# Changing a minibinder against an actinomycete acyl-CoA thioesterase

The target was an acyl-CoA thioesterase from Actinomycetes.

Target sequence: MQRTEIPPAEFRHVYEFHLRFGDIDSQGHVNNVKFLGYLEDARLEMFHGDPVRKGEQPVRGMVISRHEIDYKAPLLPTVYPVRVETWVTEARAASFRLAYQVCDDDTVYATASSVLVAFDVEAGRLRRFTPEEREFIGRYLAPKE

Starting binder sequence: PRVRITQLARNAFLATLVFEQDGEDYYVYVYYRRIDGKLVVQAAVADNDNDEATAVFEGDSILAVDAVLNGREYRVRIPLQ

Every structure and outcome here came from computer prediction, and nothing was measured in a laboratory.

Mutant 1 carried Y29M+D47F. Binder Y29, on the third strand, had hydrogen-bonded to target S95 and packed against S95 and V117. Binder D47, in a loop, had formed a salt bridge with target R92 and hydrogen bonds along A93, A94 and S95. Incorporating the pair was predicted to reduce affinity sharply, so the starting design stayed. No reliable binding pose emerged. Neither new side chain could reproduce the old polar contacts, a likely cause, though their separate effects were unknown.

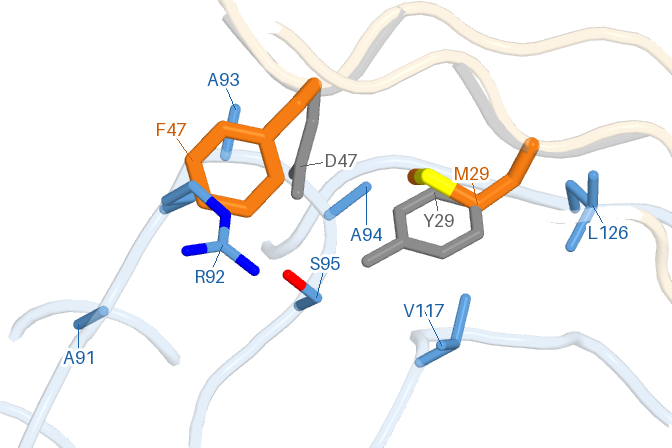
D47F+Y29M laid onto the earlier design's pose near target R92, A93, A94, S95 and V117, with old side chains gray, new ones orange and target residues blue. Dashes in these pictures mark polar contacts in a single prediction; the text goes by what most predictions agree on, which may be fewer bonds.

Mutant 2 made the strand changes R4W+A43V. Binder R4 had sat near the like-charged target R66, and binder A43 had packed against target L126. With both applied, predicted binding was maintained, and neither was kept. W4 packed on target R66 and hydrogen-bonded to S65, while V43 only grazed L126. The binder gained contacts with target S65 and R92, but its V45 and A46 lost theirs around L126 and R128, so gains and losses may have cancelled.

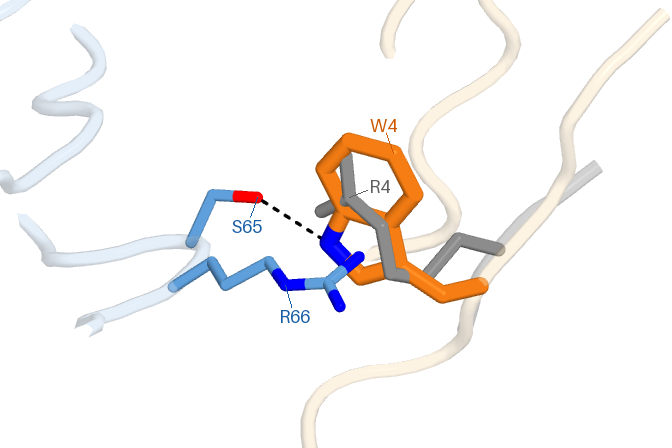
R4W beside target S65 and R66.

Mutant 3 combined Q42I+D66R. Binder Q42, on the fourth strand, had brushed target G124, while binder D66, on the sixth, had no lasting target contact. The modelled verdict was a probable improvement, making this the best design so far. I42 packed against target R125 and hydrogen-bonded to it through its own backbone, although binder Y31 lost its packing on G124. Isoleucine favors strands and may have steadied this edge. The new arginine made no steady contact, but its charge could also have contributed.

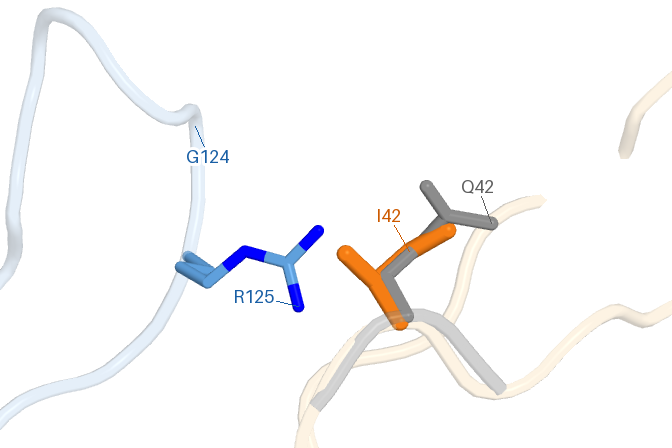
Q42I beside target G124 and R125.

Mutant 4 tested Y27F on the binder's third strand, where tyrosine had packed against target R92. Incorporating it was not expected to alter affinity, and it was set aside. F27 packed against the same arginine, suggesting that the tyrosine hydroxyl added little.

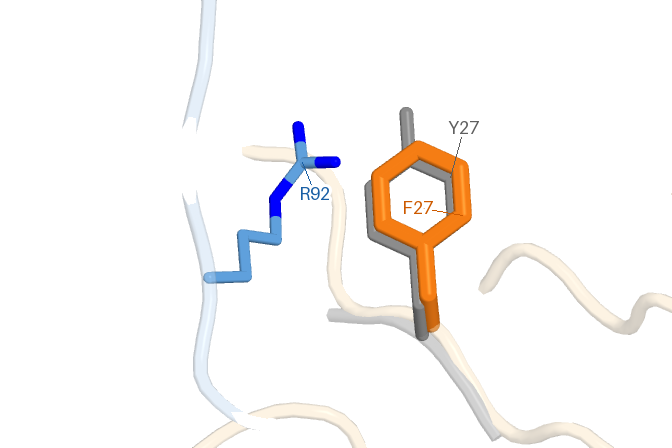
Y27F beside target R92.

Mutant 5 carried Y27I+V41A. Binder Y27 had rested on target R92, whereas binder V41, on the fourth strand, had no steady target contact. With these applied, predicted binding was enhanced, and both joined the best design so far. I27 still packed on R92, and A41 remained out of contact. The backbone of binder D25 gained a hydrogen bond to R92, and binder A43 gained packing on target R125. Smaller side chains may have let the sheet settle closer, though neither change could be credited alone.

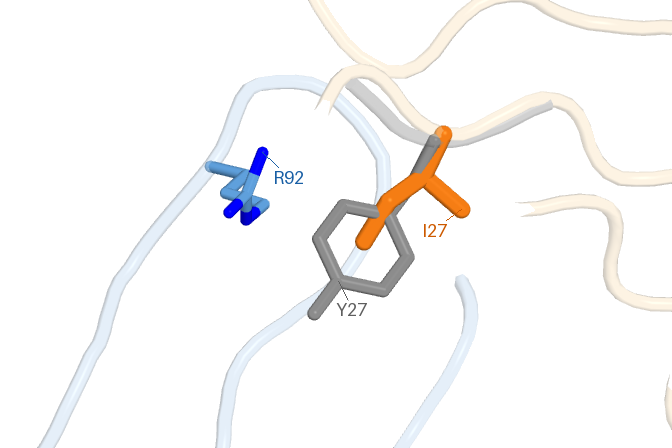
Y27I beside target R92.

Mutant 6 introduced L8M+L14F on the binder's first two strands. L8 had packed against target V63, and L14 against target S65 and L126. The prediction was a large impairment, and the pair was dropped. M8 kept the V63 contact, while F14 lay against V63, S65 and V117 and left L126. Binder Y29 and Y31 gained packing, but I42 lost its hydrogen bond to target R125 and A43 its packing on L126. The bulkier ring may have displaced the fourth strand, although methionine could also have been responsible.

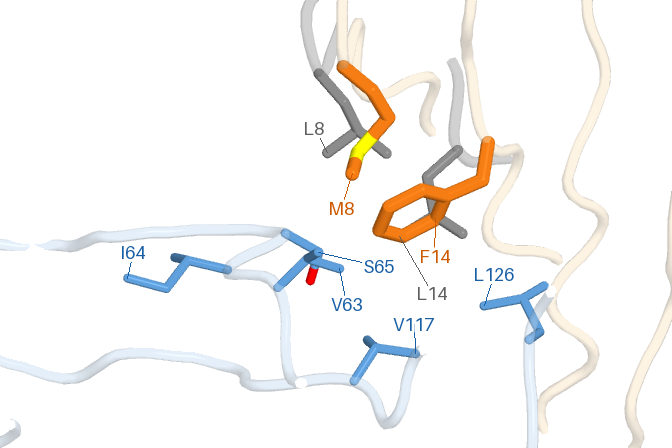
L14F+L8M near target V63, I64, S65, V117 and L126.

Mutant 7 paired L8M+V30W. Binder L8 had leaned on target V63, and binder V30, on the third strand, had only skimmed target L126. Incorporating them was predicted to reduce affinity greatly, and neither was retained. Both new residues kept those contacts, but binder R4 lost its packing on target R66, and binder T6 lost its hydrogen bond and packing with S65. The first strand had apparently loosened. Sharing L8M with the previous mutant made methionine a suspect without proving it the cause.

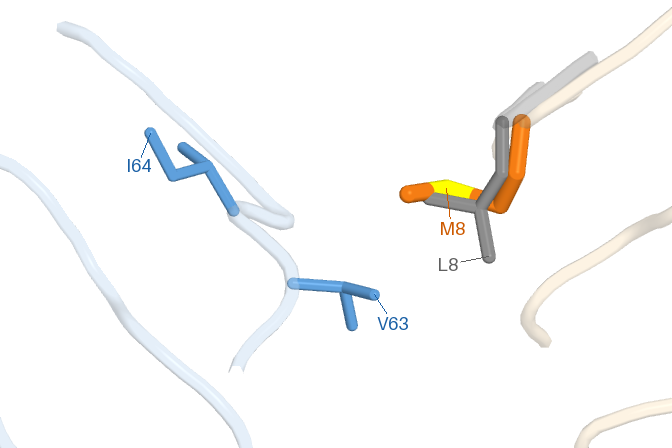
L8M beside target V63 and I64.

Mutant 8 carried V45L+D47I. Binder V45, on the fourth strand, had packed against target A94, L126 and R128, while binder D47 had packed on target R92 and A94 and hydrogen-bonded along A93 to S95. With both applied, predicted binding was greatly reduced, and they were discarded. The binder had no dependable pose. Isoleucine could not replace the aspartate's side-chain hydrogen bonds, and the longer leucine may have crowded its site.

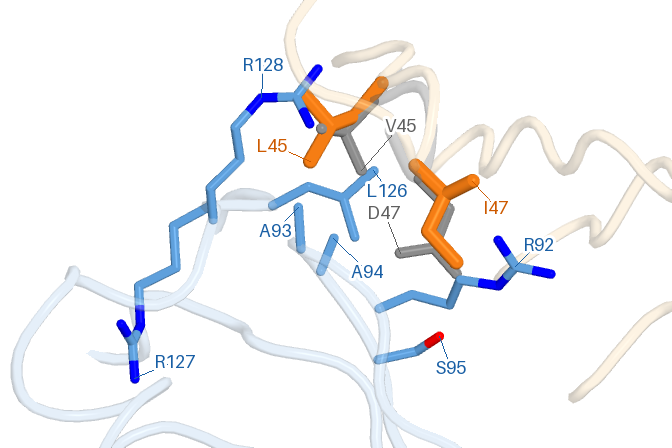
D47I+V45L near target R92 to S95 and L126 to R128.

Mutant 9 combined L8Y+I42F. Binder L8 had packed on target V63, and the backbone of binder I42 had hydrogen-bonded to target R125. The computed outcome was a severe impairment, leaving the best design so far unchanged. Y8 still met V63, but F42 made no steady contact, and binder A43 lost its packing on target L126. Either ring might have disturbed the fit of the sheet.

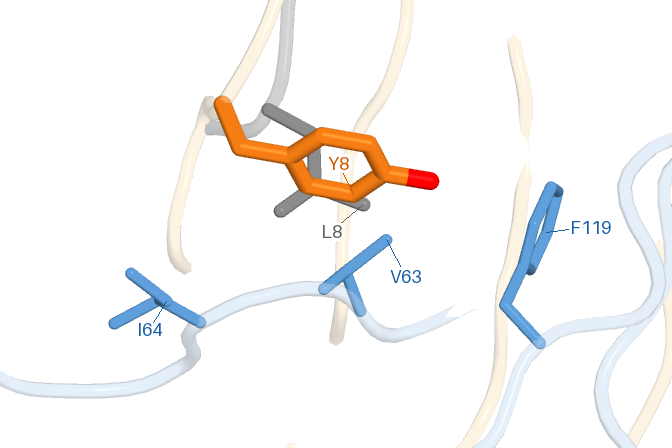
L8Y near target V63, I64 and F119.

Mutant 10 tested L39W on the binder's fourth strand, where leucine had no lasting contact with the target. Incorporating it left predicted affinity about the same, and it was not kept. W39 also stayed out of contact, which probably explained the tolerance. Binder A43 and V45 lost packing on target L126 and R128, respectively, without evident cost.

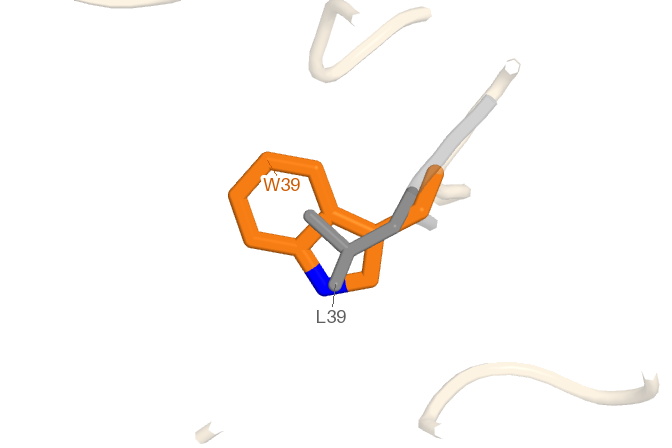
L39W, with no target residue close enough to be drawn.

Mutant 11 made the single change A43S. Binder A43 had packed against target R125 and L126. With serine in place, predicted binding was enhanced, and this became the best design so far. S43 kept the packing on R125 and exchanged the packing on L126 for a hydrogen bond to its backbone. A small hydroxyl probably suited this spot because it could reach a polar backbone group while adding little bulk.

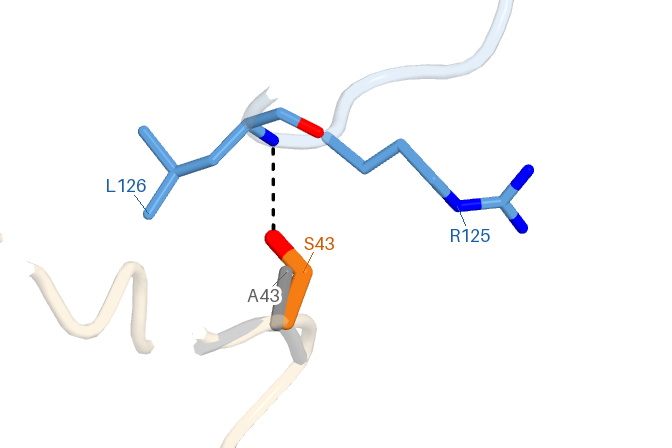
A43S beside target R125 and L126.

Mutant 12 carried V18T+I42M. Binder V18, on the second strand, had no steady target contact, and binder I42 by then only brushed target G124. The modelled result was a probable wash, so neither was adopted. Neither T18 nor M42 engaged the target steadily, suggesting that these side chains had little direct role in this design's interface.

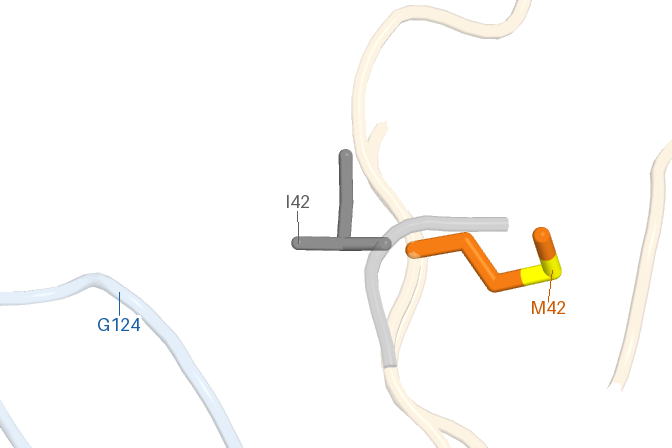
I42M near target G124.

Mutant 13 tested A46V on the binder's fourth strand, where the alanine's backbone had hydrogen-bonded to target R128. Incorporating it was not predicted to alter affinity, and alanine stayed. V46 preserved that bond, plausibly because it required no particular side chain. Binder D25, D47 and D49 lost backbone hydrogen bonds to target R92, A93 and R128, respectively, and the contacts did not explain why this cost so little.

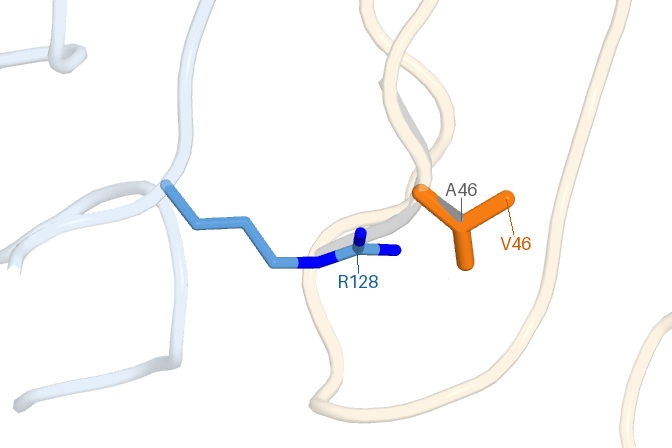
A46V beside target R128.

Mutant 14 combined L14A+I42F. Binder L14 had packed against target S65 and L126, while binder I42 had grazed target G124. With these applied, predicted binding fell steeply, and both were left behind. Neither A14 nor F42 held a steady contact. Alanine was probably too short to fill the leucine's space, but I42F had also appeared in the much poorer mutant 9 and could have shared the blame.

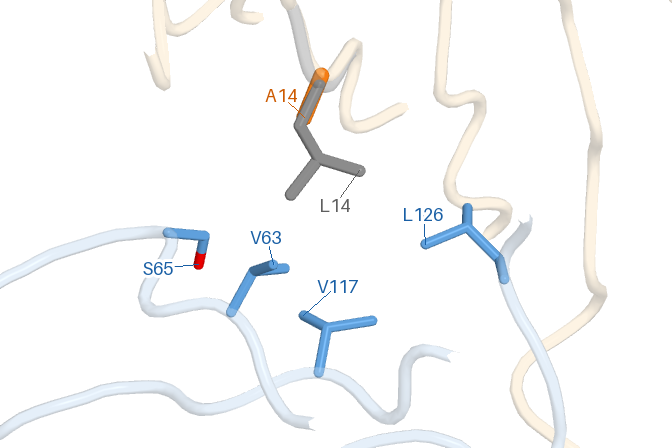
L14A near target V63, S65, V117 and L126.

Mutant 15 tested N48Q in the binder loop after the fourth strand, where the asparagine's backbone had hydrogen-bonded to target R128. The prediction was a probable wash, and the change was not carried forward. Q48 made the same backbone bond, so lengthening the side chain apparently mattered little.

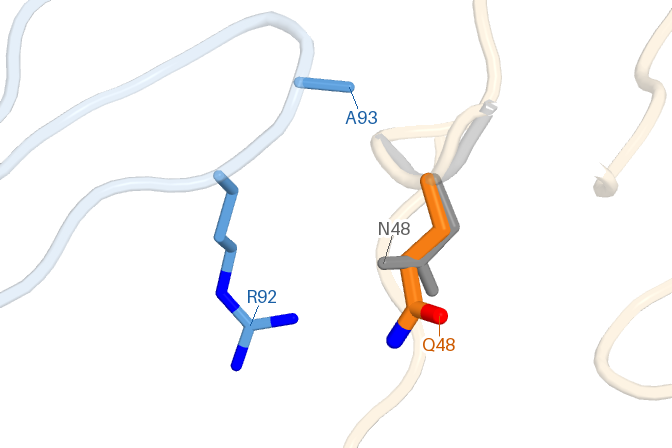
N48Q near target R92 and A93.

Mutant 16 carried V30L+S43F. Binder V30 had lightly touched target L126, while binder S43 had packed on target R125 and hydrogen-bonded to the L126 backbone. Incorporating the pair was predicted to reduce affinity, and it was dropped. L30 remained marginal, and F43 kept the R125 packing but lost the hydrogen bond. That loss was the likelier cause, given what serine had gained alone, although V30L was not tested separately.

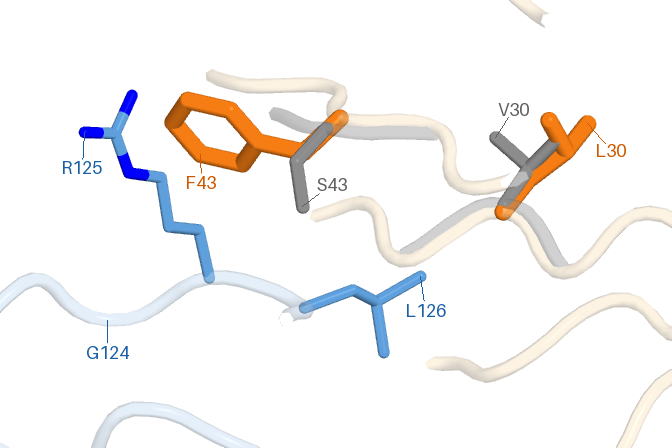
S43F+V30L near target G124, R125 and L126.

Mutant 17 introduced Y31K+D47L. Binder Y31, on the third strand, had packed against target F119 and L126, and binder D47 had hydrogen-bonded along target A93 to S95. With both applied, predicted binding was drastically reduced, and neither was kept. No trustworthy pose was found. Lysine would have put a charge against a hydrophobic patch, and leucine would have removed a polar anchor, so either could have been responsible.

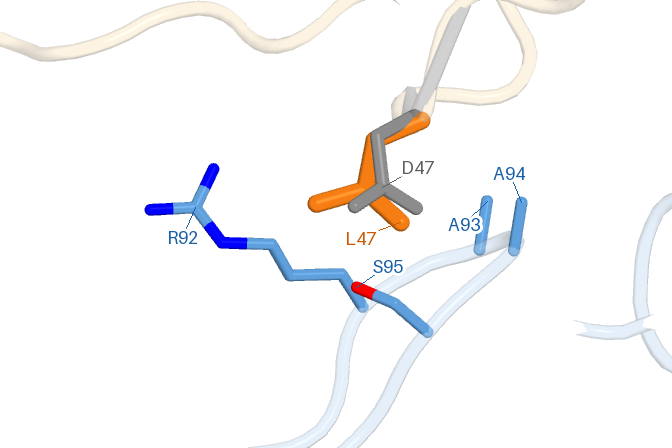
D47L laid onto the earlier design's pose near target R92, A93, A94 and S95.

The best design overall was mutant 11, which carried Y27I+V41A+Q42I+A43S+D66R. It had a confidently modelled interface and was predicted to bind far better than the starting design.

Final binder sequence: PRVRITQLARNAFLATLVFEQDGEDYIVYVYYRRIDGKLVAISAVADNDNDEATAVFEGDSILAVRAVLNGREYRVRIPLQ

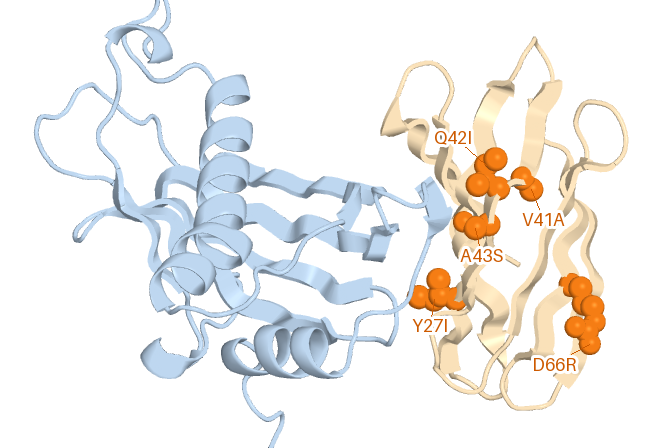
The final complex, with the target pale blue, the binder pale orange and side chains that differ from the start shown as orange spheres.

For this target, the predictions favored polar anchors beside closely fitted hydrophobic packing. Binder D47 supplied hydrogen bonds along target A93 to S95, supported by binder Y29 at S95. Every mutant that made position 47 hydrophobic lost its pose, though each also carried another change. The clearest individual gain was a small hydroxyl side chain at binder position 43, reaching the backbone of target L126. The binder's backbone at positions 46, 48, 49 and 51 held target R128, tolerating modest side-chain changes at 46 and 48, while binder D49 formed a salt bridge with target R134.

For packing, the predictions favored keeping binder L8 on target V63, L14 on S65 and L126, Y31 on F119 and L126, and V45 among A94, L126 and R128, with binder T6 hydrogen-bonding to the S65 backbone. Binder position 27 accepted either a ring or isoleucine against target R92. On the evidence of paired changes, the choices to avoid were replacing binder L8, making L14 much larger or smaller, putting phenylalanine at 42 or 43, placing a charge at 31 and removing the carboxylate at 47.